Biochemist: Our target is the FCP1 homology domain of Neurospora crassa Tim50, a subunit of the mitochondrial inner membrane import translocase.

Its sequence is: SFERPYTLCISLEDMLVHSEWTRDHGWRLAKRPGVDYFLRYLSQYYEIVLFTSVPFANAEPIVRKMDPYRFIMWPLFREATKYKDGEIVKDLSYLNRDLSKVIIIDTDPKHVRAQPENAIVLPKWKGDPKDTELVSLVPFLEFI

The starting binder is a nanobody: DVQLVESGGGLVQPGGSLRLSCAASGFTISDYVMSWFRQAPGKEREFIGAISSDGGLTYYAVSEKGRFTISRDNSKNTLYLQMNSLRPEDTAVYYCAAFNVFDEGDTLRIELYWGQGTLVTVSS

Predicted structure:
């Protein structure tokens, strides 16, 4: 029998993009180095889900432009998160998936506290154009 | 000059209805996600809902409970908010916003425009 592929949930702000105000161009979002490769390559191994605390109105245009080939299978926005004790919670139980095959990558452990055993918590990306961390994750995620 | 101008606000009795319009000039809304917000006196600005650039996807804040409908007419460059079953707690200044992102290679440029607002007062 065949198992379903793994599900990879990943956040948006300070993980795939970083917002900065610039004198010459106003508000800009930097794309994390390797994001295009990361999404394209891992879409072969994972059902990719964006799970972001950014509202639909702001995040949907970012995703549409950042991921034009739709390697992200479903985007989940702030409106899909729960509030518990005044804090956002990204509850993986809504995915209707075998959670033993779900990974969530986020920058805030409070956001992923519903299933911490499924979480990889990484530092926020602050726009360093020499960053290699997304590319470095690929071999790890490929081998599970 | 880029401008968003809301209209249609005013005084209405509880249980009544209002339709707000948001007319854009200096740009076309056809490529923008359009949103409605409101701000009651002494409170922070509150999201009401948003509609995708082609009108195919809408999302509403849970608090409105199906009383509000967002629509857009790209040929008239106008966003609408139909508000029904109005309550005194809906009293606020209502704002529209337009949001888009442009791919510039290593960066994405944000465009965000806000209207100046229209006052809705729900009172007997």
């Amino acid at each position: 029998s065949f198992e379903r592929p793994y599900t990879l949930c990943i956040s948006l702000e300070d993980m795939l993009v970083h917002s900065e105000w610039t004198r010459d161009h106003g508000w800009r979002l930097a794309k994390r180095p390797g994001v295009d490769y990361f999404l394209r390559y891992l879409s072969q191994y994972y059902e990719i889900v964006l799970f972001t605390s950014v509202p639909f109105a702001n995040a949907e245009p970012i995703v549409r432009k950042m991921d034009p080939y739709r390697f992200i299978m479903w985007p989940l926005f702030r409106e899909a998160t729960k509030y518990k004790d005044g804090e956002i919670v990204k509850d993986l139980s809504y995915l209707n998936r075998d959670l033993s095959k779900v990974i969530i990558i986020d920058t805030d452990p409070k956001h992923v506290r519903a299933q911490p055993e499924n979480a990889i918590v990484l530092p926020k990306w602050k726009g360093d154009p020499k960053d290699t961390e997304l590319v470095s994750l690929v071999p790890f995620l490929e081998f599970i | 000059d880029v401008q968003l101008v809301e209209s249609g606000g005013g005084l209405v009795q509880p249980g009544g209805s209002l339709r707000l319009s948001c007319a854009a000039s200096g740009f076309t809304i056809s490529d923008y996600v359009m949103s409605w917000f409101r701000q009651a006196p002494g409170k922070e600005r509150e999201f009401i809902g948003a509609i995708s650039s082609d009108g195919g996807l809408t999302y509403y804040a849970v608090s409105e409970k199906g009383r509000f409908t967002i629509s857009r007419d790209n040929s008239k460059n106008t966003l609408y908010l139909q508000m029904n079953s109005l309550r005194p707690e809906d009293t606020a200044v209502y704002y529209c916003a337009a949001f888009n992102v442009f791919d510039e290679g290593d960066t994405l440029r944000i465009e965000l425009y806000w209207g100046q607002g229209t006052l809705v007062t729900v009172s007997s």

Where does it sit?

Structural biologist: Nothing here is measured; the structures and all changes in binding are computed predictions. Numbering is sequential along each chain, with no antibody scheme. The target's site combines a strand, Trp27 to Lys31, with a helical surface including Phe56, Pro61, Arg64 and Lys65. The nanobody's CDR3 pairs with the strand through backbone hydrogen bonds, while side chains from all three CDRs cover the helical surface. Each variant is made from the best design so far, the template.

Biochemist: What does leucine 108 to phenylalanine do in CDR3?

Structural biologist: It is predicted to strengthen binding. The leucine makes a backbone hydrogen bond with target Leu29 and rests against Leu29 and Lys31. Phenylalanine keeps all that and also reaches target Lys65 and Met66, so the ring probably fills more of the space between strand and helix. Binder Arg109 loses contact with target Arg28, but this variant becomes the template.

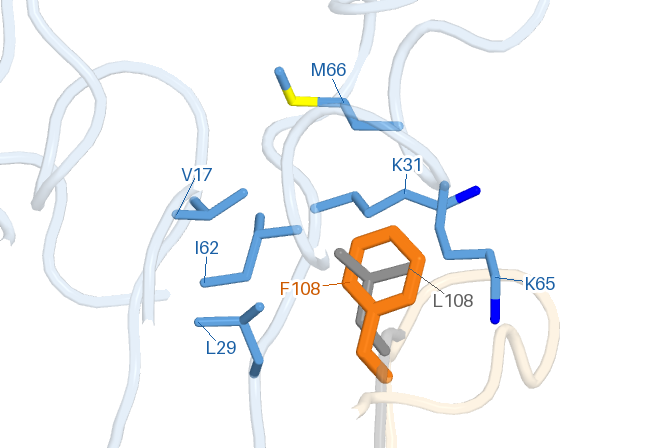
Leucine 108 to phenylalanine, with the old side chain gray, the new one orange, and target residues including Leu29, Lys31, Lys65 and Met66 blue. The close-ups each come from a single predicted structure, whose polar contacts are dashed; the discussion ignores those that don't recur across predictions.

Biochemist: And next door, threonine 107 to valine?

Structural biologist: Predicted binding is stronger, and the edit is kept. Both residues only brush target Arg28, Leu29 and Ala30, though valine also grazes Lys31, and binder Ile110 now meets target Arg28. Valine favors an extended backbone, which may help this stretch pair with the target strand.

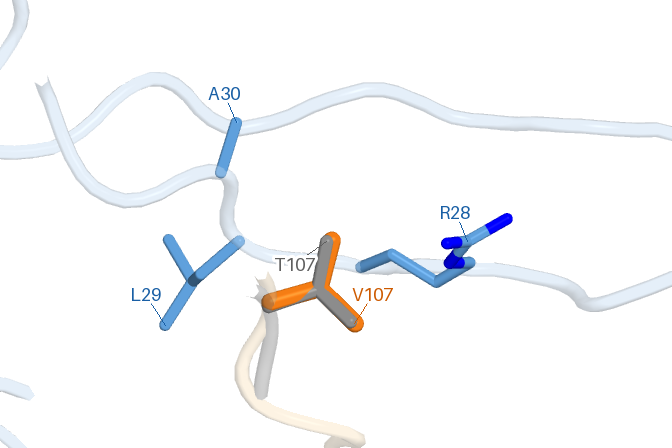
Threonine 107 to valine, beside target Arg28, Leu29 and Ala30.

Biochemist: What about aspartate 106 to glycine together with phenylalanine 108 to leucine?

Structural biologist: The pair scores far below the template, with no reliable placement on the target. Binder Asp106 normally pairs its backbone with target Lys31. Glycine may loosen that segment while leucine gives up the ring's reach, but the two effects are not separated here.

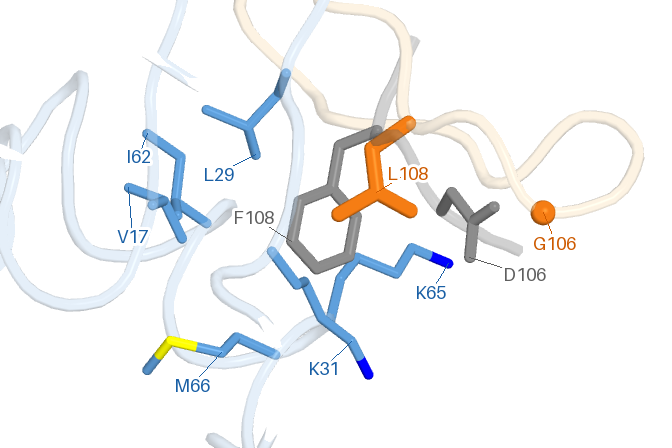
Aspartate 106 to glycine and phenylalanine 108 to leucine, with target Leu29, Lys31, Lys65 and Met66.

Biochemist: In CDR1, how does threonine 28 to serine fare?

Structural biologist: Predicted binding is about the same, so the template stays. Neither side chain holds a lasting contact with the target. Elsewhere, gains and losses may cancel: binder Asp31 forms salt bridges to target Arg64 and Lys65, while CDR3 gives up contacts with target Lys31 and Lys65.

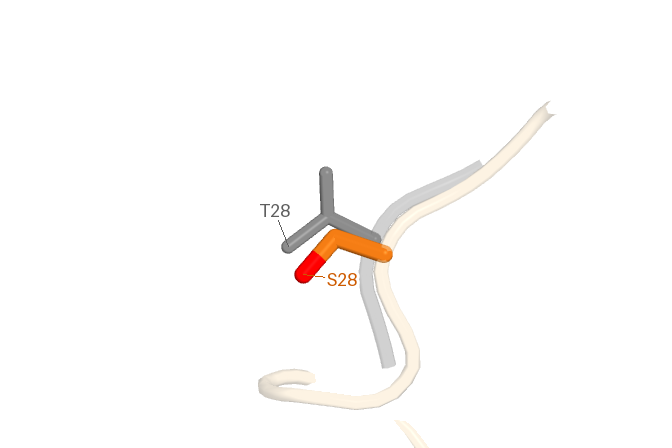
Threonine 28 to serine, with no target residue near enough to draw.

Biochemist: And valine 107 to glycine?

Structural biologist: That is predicted to weaken binding. The light contact with target Ala30 and Lys31 disappears. Binder Asn100 and Val101 lose their hydrogen bonds to target Lys65, and binder Asp103 switches from target Lys31 to Lys65. A more flexible backbone plausibly lets the loop rearrange.

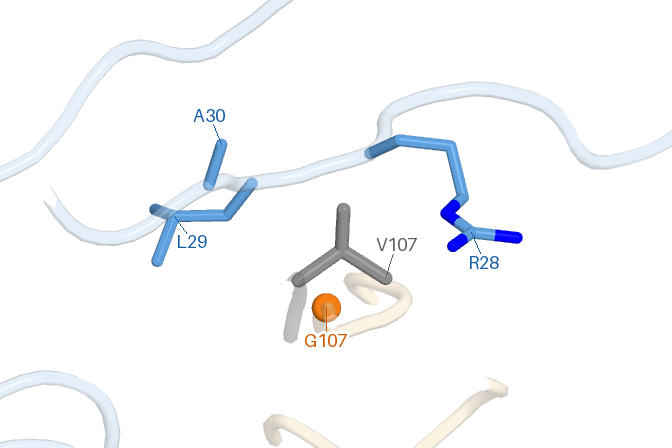
Valine 107 to glycine, alongside target Arg28, Leu29 and Ala30.

Biochemist: What happens with phenylalanine 108 to aspartate?

Structural biologist: Predicted binding is far weaker, and no convincing complex emerges. The ring lies among target Leu29, Met66 and the side chains of Lys31 and Lys65. Although lysines might seem to invite an acid, their stems are nonpolar, and burying a short carboxylate there is probably costly.

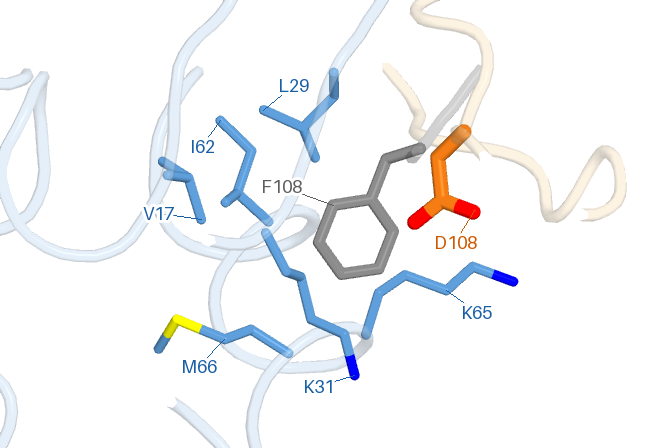
Phenylalanine 108 to aspartate, among target Leu29, Lys31, Lys65 and Met66.

Biochemist: Over in CDR2, serine 53 to aspartate?

Structural biologist: It scores far below the template, and the nanobody's position becomes uncertain. The serine only skims target Arg64. An acid beside an arginine looks reasonable, so the contacts do not explain this result.

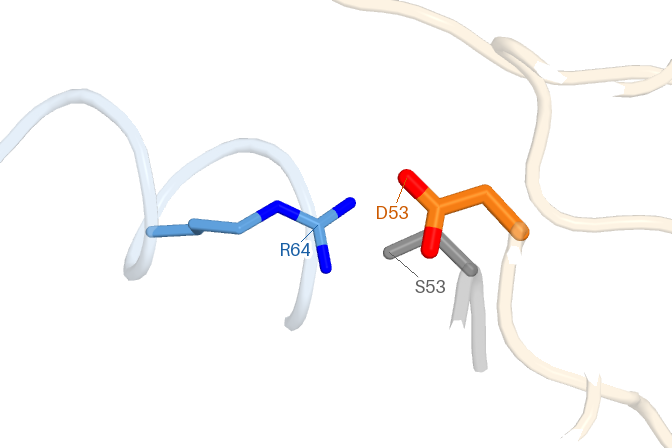
Serine 53 to aspartate, near target Arg64.

Biochemist: How about aspartate 103 to glutamine in CDR3?

Structural biologist: Predicted binding is weaker. The aspartate forms a salt bridge with target Lys31, whereas neutral glutamine finds no regular partner. Hydrogen bonds from the loop to target Lys31 and Lys65 also go, suggesting that the charge pair helps hold CDR3 in place.

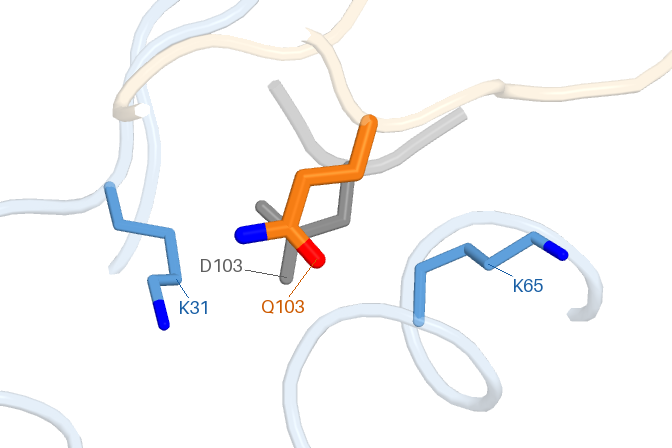
Aspartate 103 to glutamine, with target Lys31 and Lys65.

Biochemist: And phenylalanine 108 to tryptophan?

Structural biologist: This variant scores below the template. Tryptophan touches the same target residues and keeps the backbone bond to target Leu29. However, binder Asn100 and Val101 lose their hydrogen bonds to target Lys65, and binder Asp103 its bridge to target Lys31. The larger ring may fit only by displacing its surroundings.

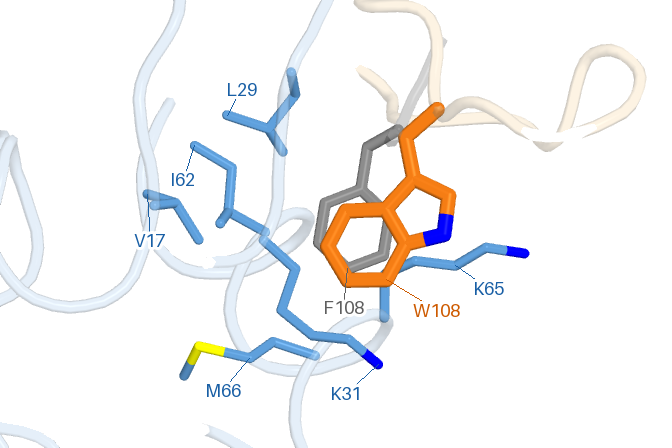
Phenylalanine 108 to tryptophan, among target Leu29, Lys31, Lys65 and Met66.

Biochemist: What does isoleucine 110 to phenylalanine do?

Structural biologist: It is predicted to weaken binding. This CDR3 isoleucine lies along target Trp27, Arg28 and Leu29. Phenylalanine trades Arg28 for target Ile62, and binder Val101 no longer nestles against target Lys65. Extra bulk pointing toward the helix may disturb the loop's seating.

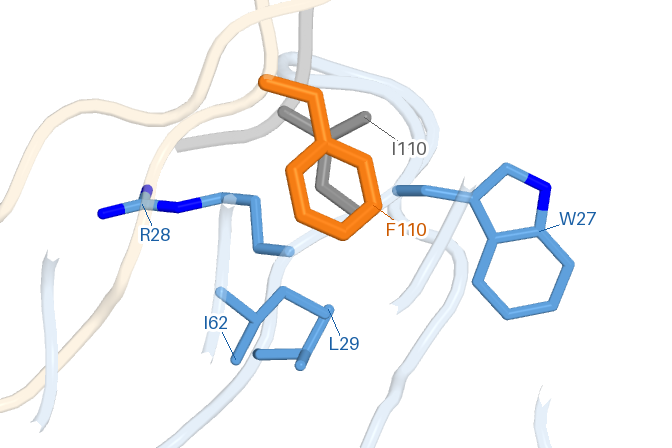
Isoleucine 110 to phenylalanine, with target Trp27, Arg28, Leu29 and Ile62.

Biochemist: And glutamate 104 to aspartate?

Structural biologist: Predicted binding is far weaker, with no dependable docking. Binder Glu104 bridges to target Arg28 in the starting design but has no persistent contact in the template, so the contacts offer no explanation. Perhaps the shorter side chain alters the shape of CDR3.

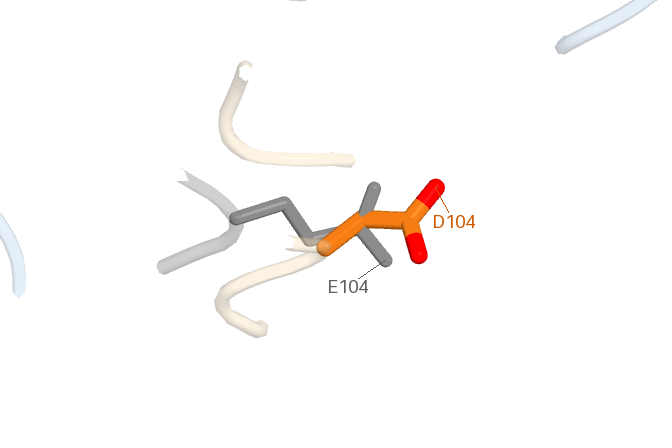
Glutamate 104 to aspartate, with no target residue within drawing distance.

Biochemist: What about asparagine 100 to glutamine plus isoleucine 110 to threonine?

Structural biologist: Together they score about level with the template, which is retained. Binder position 100 loses its hydrogen bond to target Lys65, and position 110 exchanges nonpolar contact along the strand for a hydrogen bond to the backbone of target Trp27. Binder Asp54 also gains a salt bridge to target Arg64, so the changes may offset one another.

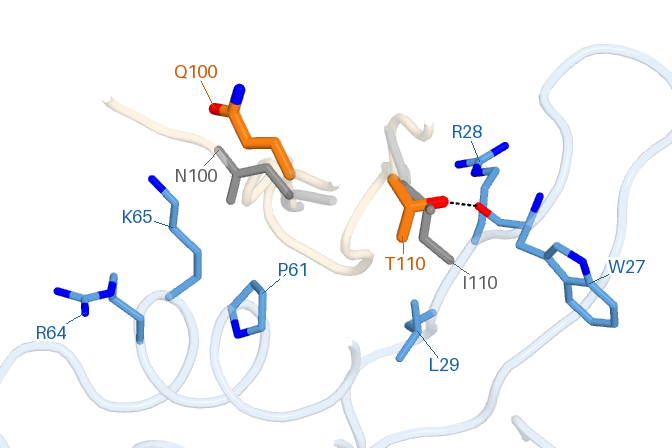
Asparagine 100 to glutamine and isoleucine 110 to threonine, with target Trp27, Leu29, Arg64 and Lys65.

Biochemist: How does serine 53 to glutamate turn out?

Structural biologist: It scores below the template. Glutamate turns a glancing contact with target Arg64 into a salt bridge, but binder Val33 comes away from target Ala57 and Pro61, and binder Ala50 from target Phe56. The charge pair seems not to repay the disturbed fit on the helix.

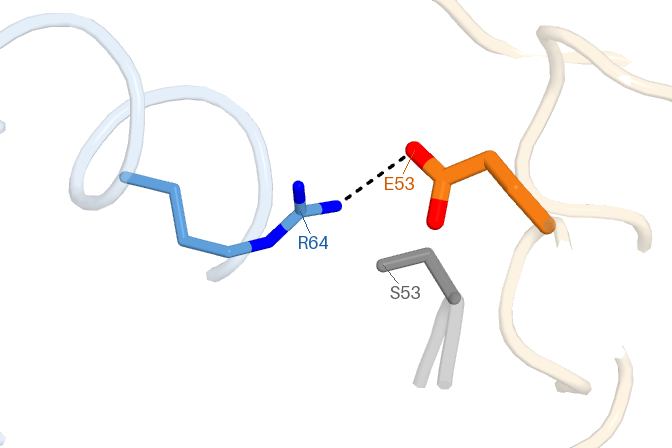
Serine 53 to glutamate, beside target Arg64.

Biochemist: And phenylalanine 99 to serine?

Structural biologist: That is predicted to weaken binding greatly, leaving no trustworthy arrangement of the complex. This CDR3 ring covers target Asn58 and Pro61. A small polar serine presumably cannot replace that broad contact with the helix.

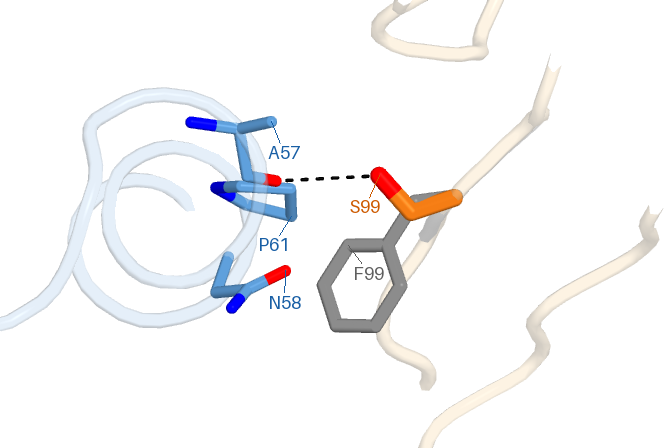
Phenylalanine 99 to serine, facing target Ala57, Asn58 and Pro61.

Biochemist: What about phenylalanine 108 to glycine?

Structural biologist: Predicted binding is weaker. The backbone bond with target Leu29 survives, but the ring's contacts with target Leu29, Lys31, Lys65 and Met66 vanish, as do some of the loop's polar links to those lysines. Leaving the space empty appears less harmful than putting aspartate in it.

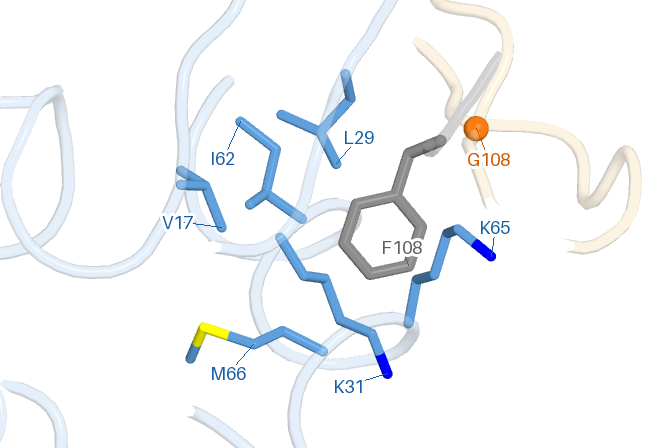
Phenylalanine 108 to glycine, with target Leu29, Lys31, Lys65 and Met66.

Biochemist: And isoleucine 110 to proline?

Structural biologist: It scores far above the template and replaces it. Proline meets the same target residues, Trp27, Arg28 and Leu29, and binder Phe99 now reaches Trp27 too. That modest change hardly explains so large a gain. My inference is that proline's ring fixes the backbone in a shape suited to the strand while keeping a compact nonpolar surface.

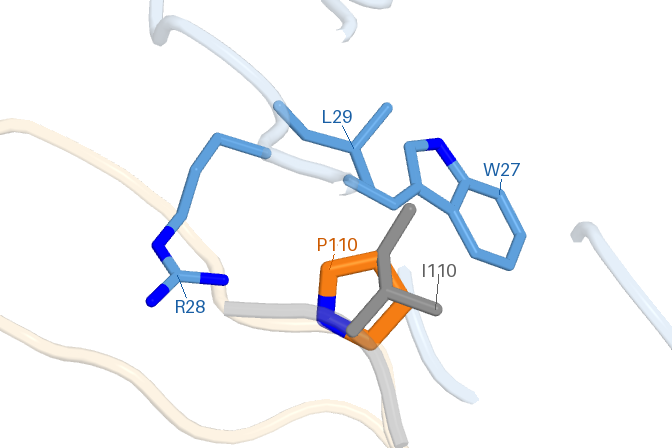
Isoleucine 110 to proline, against target Trp27, Arg28 and Leu29.

Biochemist: What comes of serine 53 to tryptophan with glutamate 111 to valine?

Structural biologist: Predicted binding is stronger, and both edits enter the template. Tryptophan lies against target Arg64, which serine only skimmed, and aromatic rings generally suit arginine's flat, charged group. Binder Asp31 gains salt bridges to target Arg64 and Lys65. CDR3 position 111 has no stable target contact before or after, but it could act indirectly, so neither edit alone gets the credit.

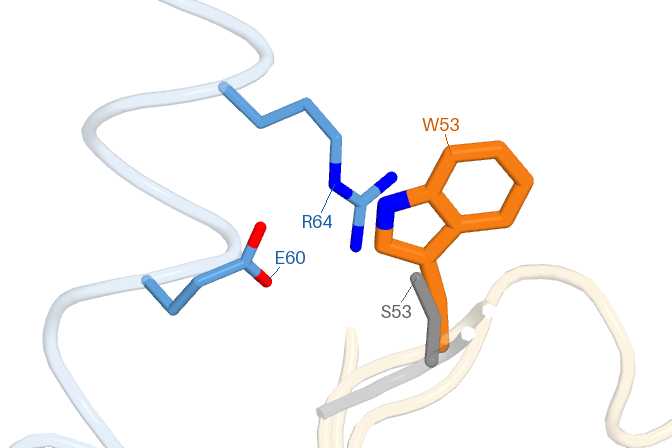
Serine 53 to tryptophan, with target Glu60 and Arg64.

Biochemist: On this template, what does phenylalanine 108 to aspartate do?

Structural biologist: Predicted binding is again far weaker, without a credible bound position. The ring by now also contacts target Ile62, and the edits kept since apparently cannot make up for a charge in that nonpolar pocket.

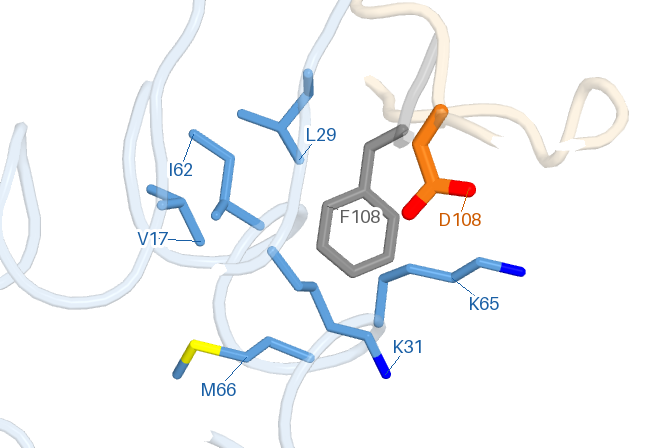
Phenylalanine 108 to aspartate, with target Leu29, Lys31, Ile62, Lys65 and Met66.

Biochemist: And phenylalanine 108 to tryptophan in the same setting?

Structural biologist: It scores below the template. Tryptophan keeps most of the ring's contacts but loses target Ile62. Binder Asp31 loses its salt bridges, and binder Asn100 its hydrogen bond to target Lys65, again suggesting that the larger ring unsettles its neighbors.

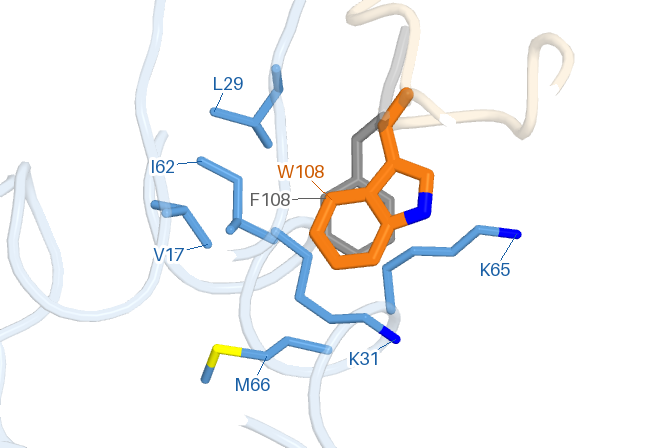
Phenylalanine 108 to tryptophan, with target Leu29, Lys31, Ile62, Lys65 and Met66.

Biochemist: Which design comes out best overall?

Structural biologist: The one carrying serine 53 to tryptophan, threonine 107 to valine, leucine 108 to phenylalanine, isoleucine 110 to proline and glutamate 111 to valine. Its predicted binding is far stronger than the starting design's, and its interface is modelled with confidence.

Its sequence is: DVQLVESGGGLVQPGGSLRLSCAASGFTISDYVMSWFRQAPGKEREFIGAISWDGGLTYYAVSEKGRFTISRDNSKNTLYLQMNSLRPEDTAVYYCAAFNVFDEGDVFRPVLYWGQGTLVTVSS

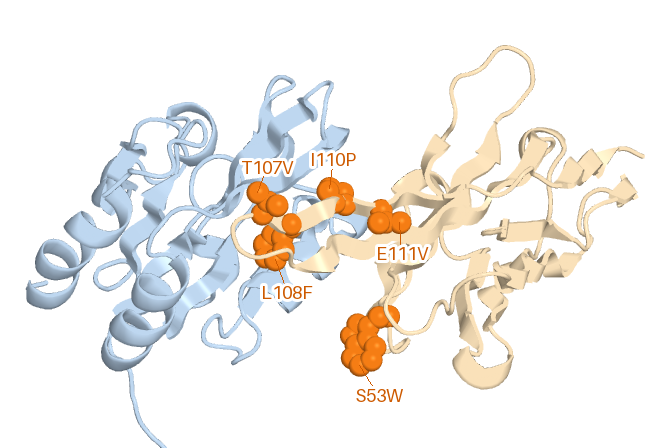
The whole final complex, with the target pale blue, the binder pale orange, and side chains that differ from the start as orange spheres.

Biochemist: So what does this target want from a binder?

Structural biologist: The predictions favor a CDR3 whose backbone, at positions 106 and 108, pairs with target Lys31 and Leu29. Along that stretch of the binder they prefer valine at 107, proline at 110, and phenylalanine at 108 to fill the pocket between strand and helix. Binder Phe99, Val101 and Val33 supply nonpolar cover around target Pro61, while CDR2 covers target Phe56.

Around this core, they favor binder Asp103 paired with target Lys31, hydrogen bonds from CDR3 to target Lys65, and glutamate kept at binder position 104. Binder Trp53 against target Arg64 is supported only in combination with binder Val111.

On the binder, the predictions argue against glycine at 107 or 108, aspartate or tryptophan at 108, phenylalanine at 110, serine at 99, and acids at 53, even though an arginine lies within reach.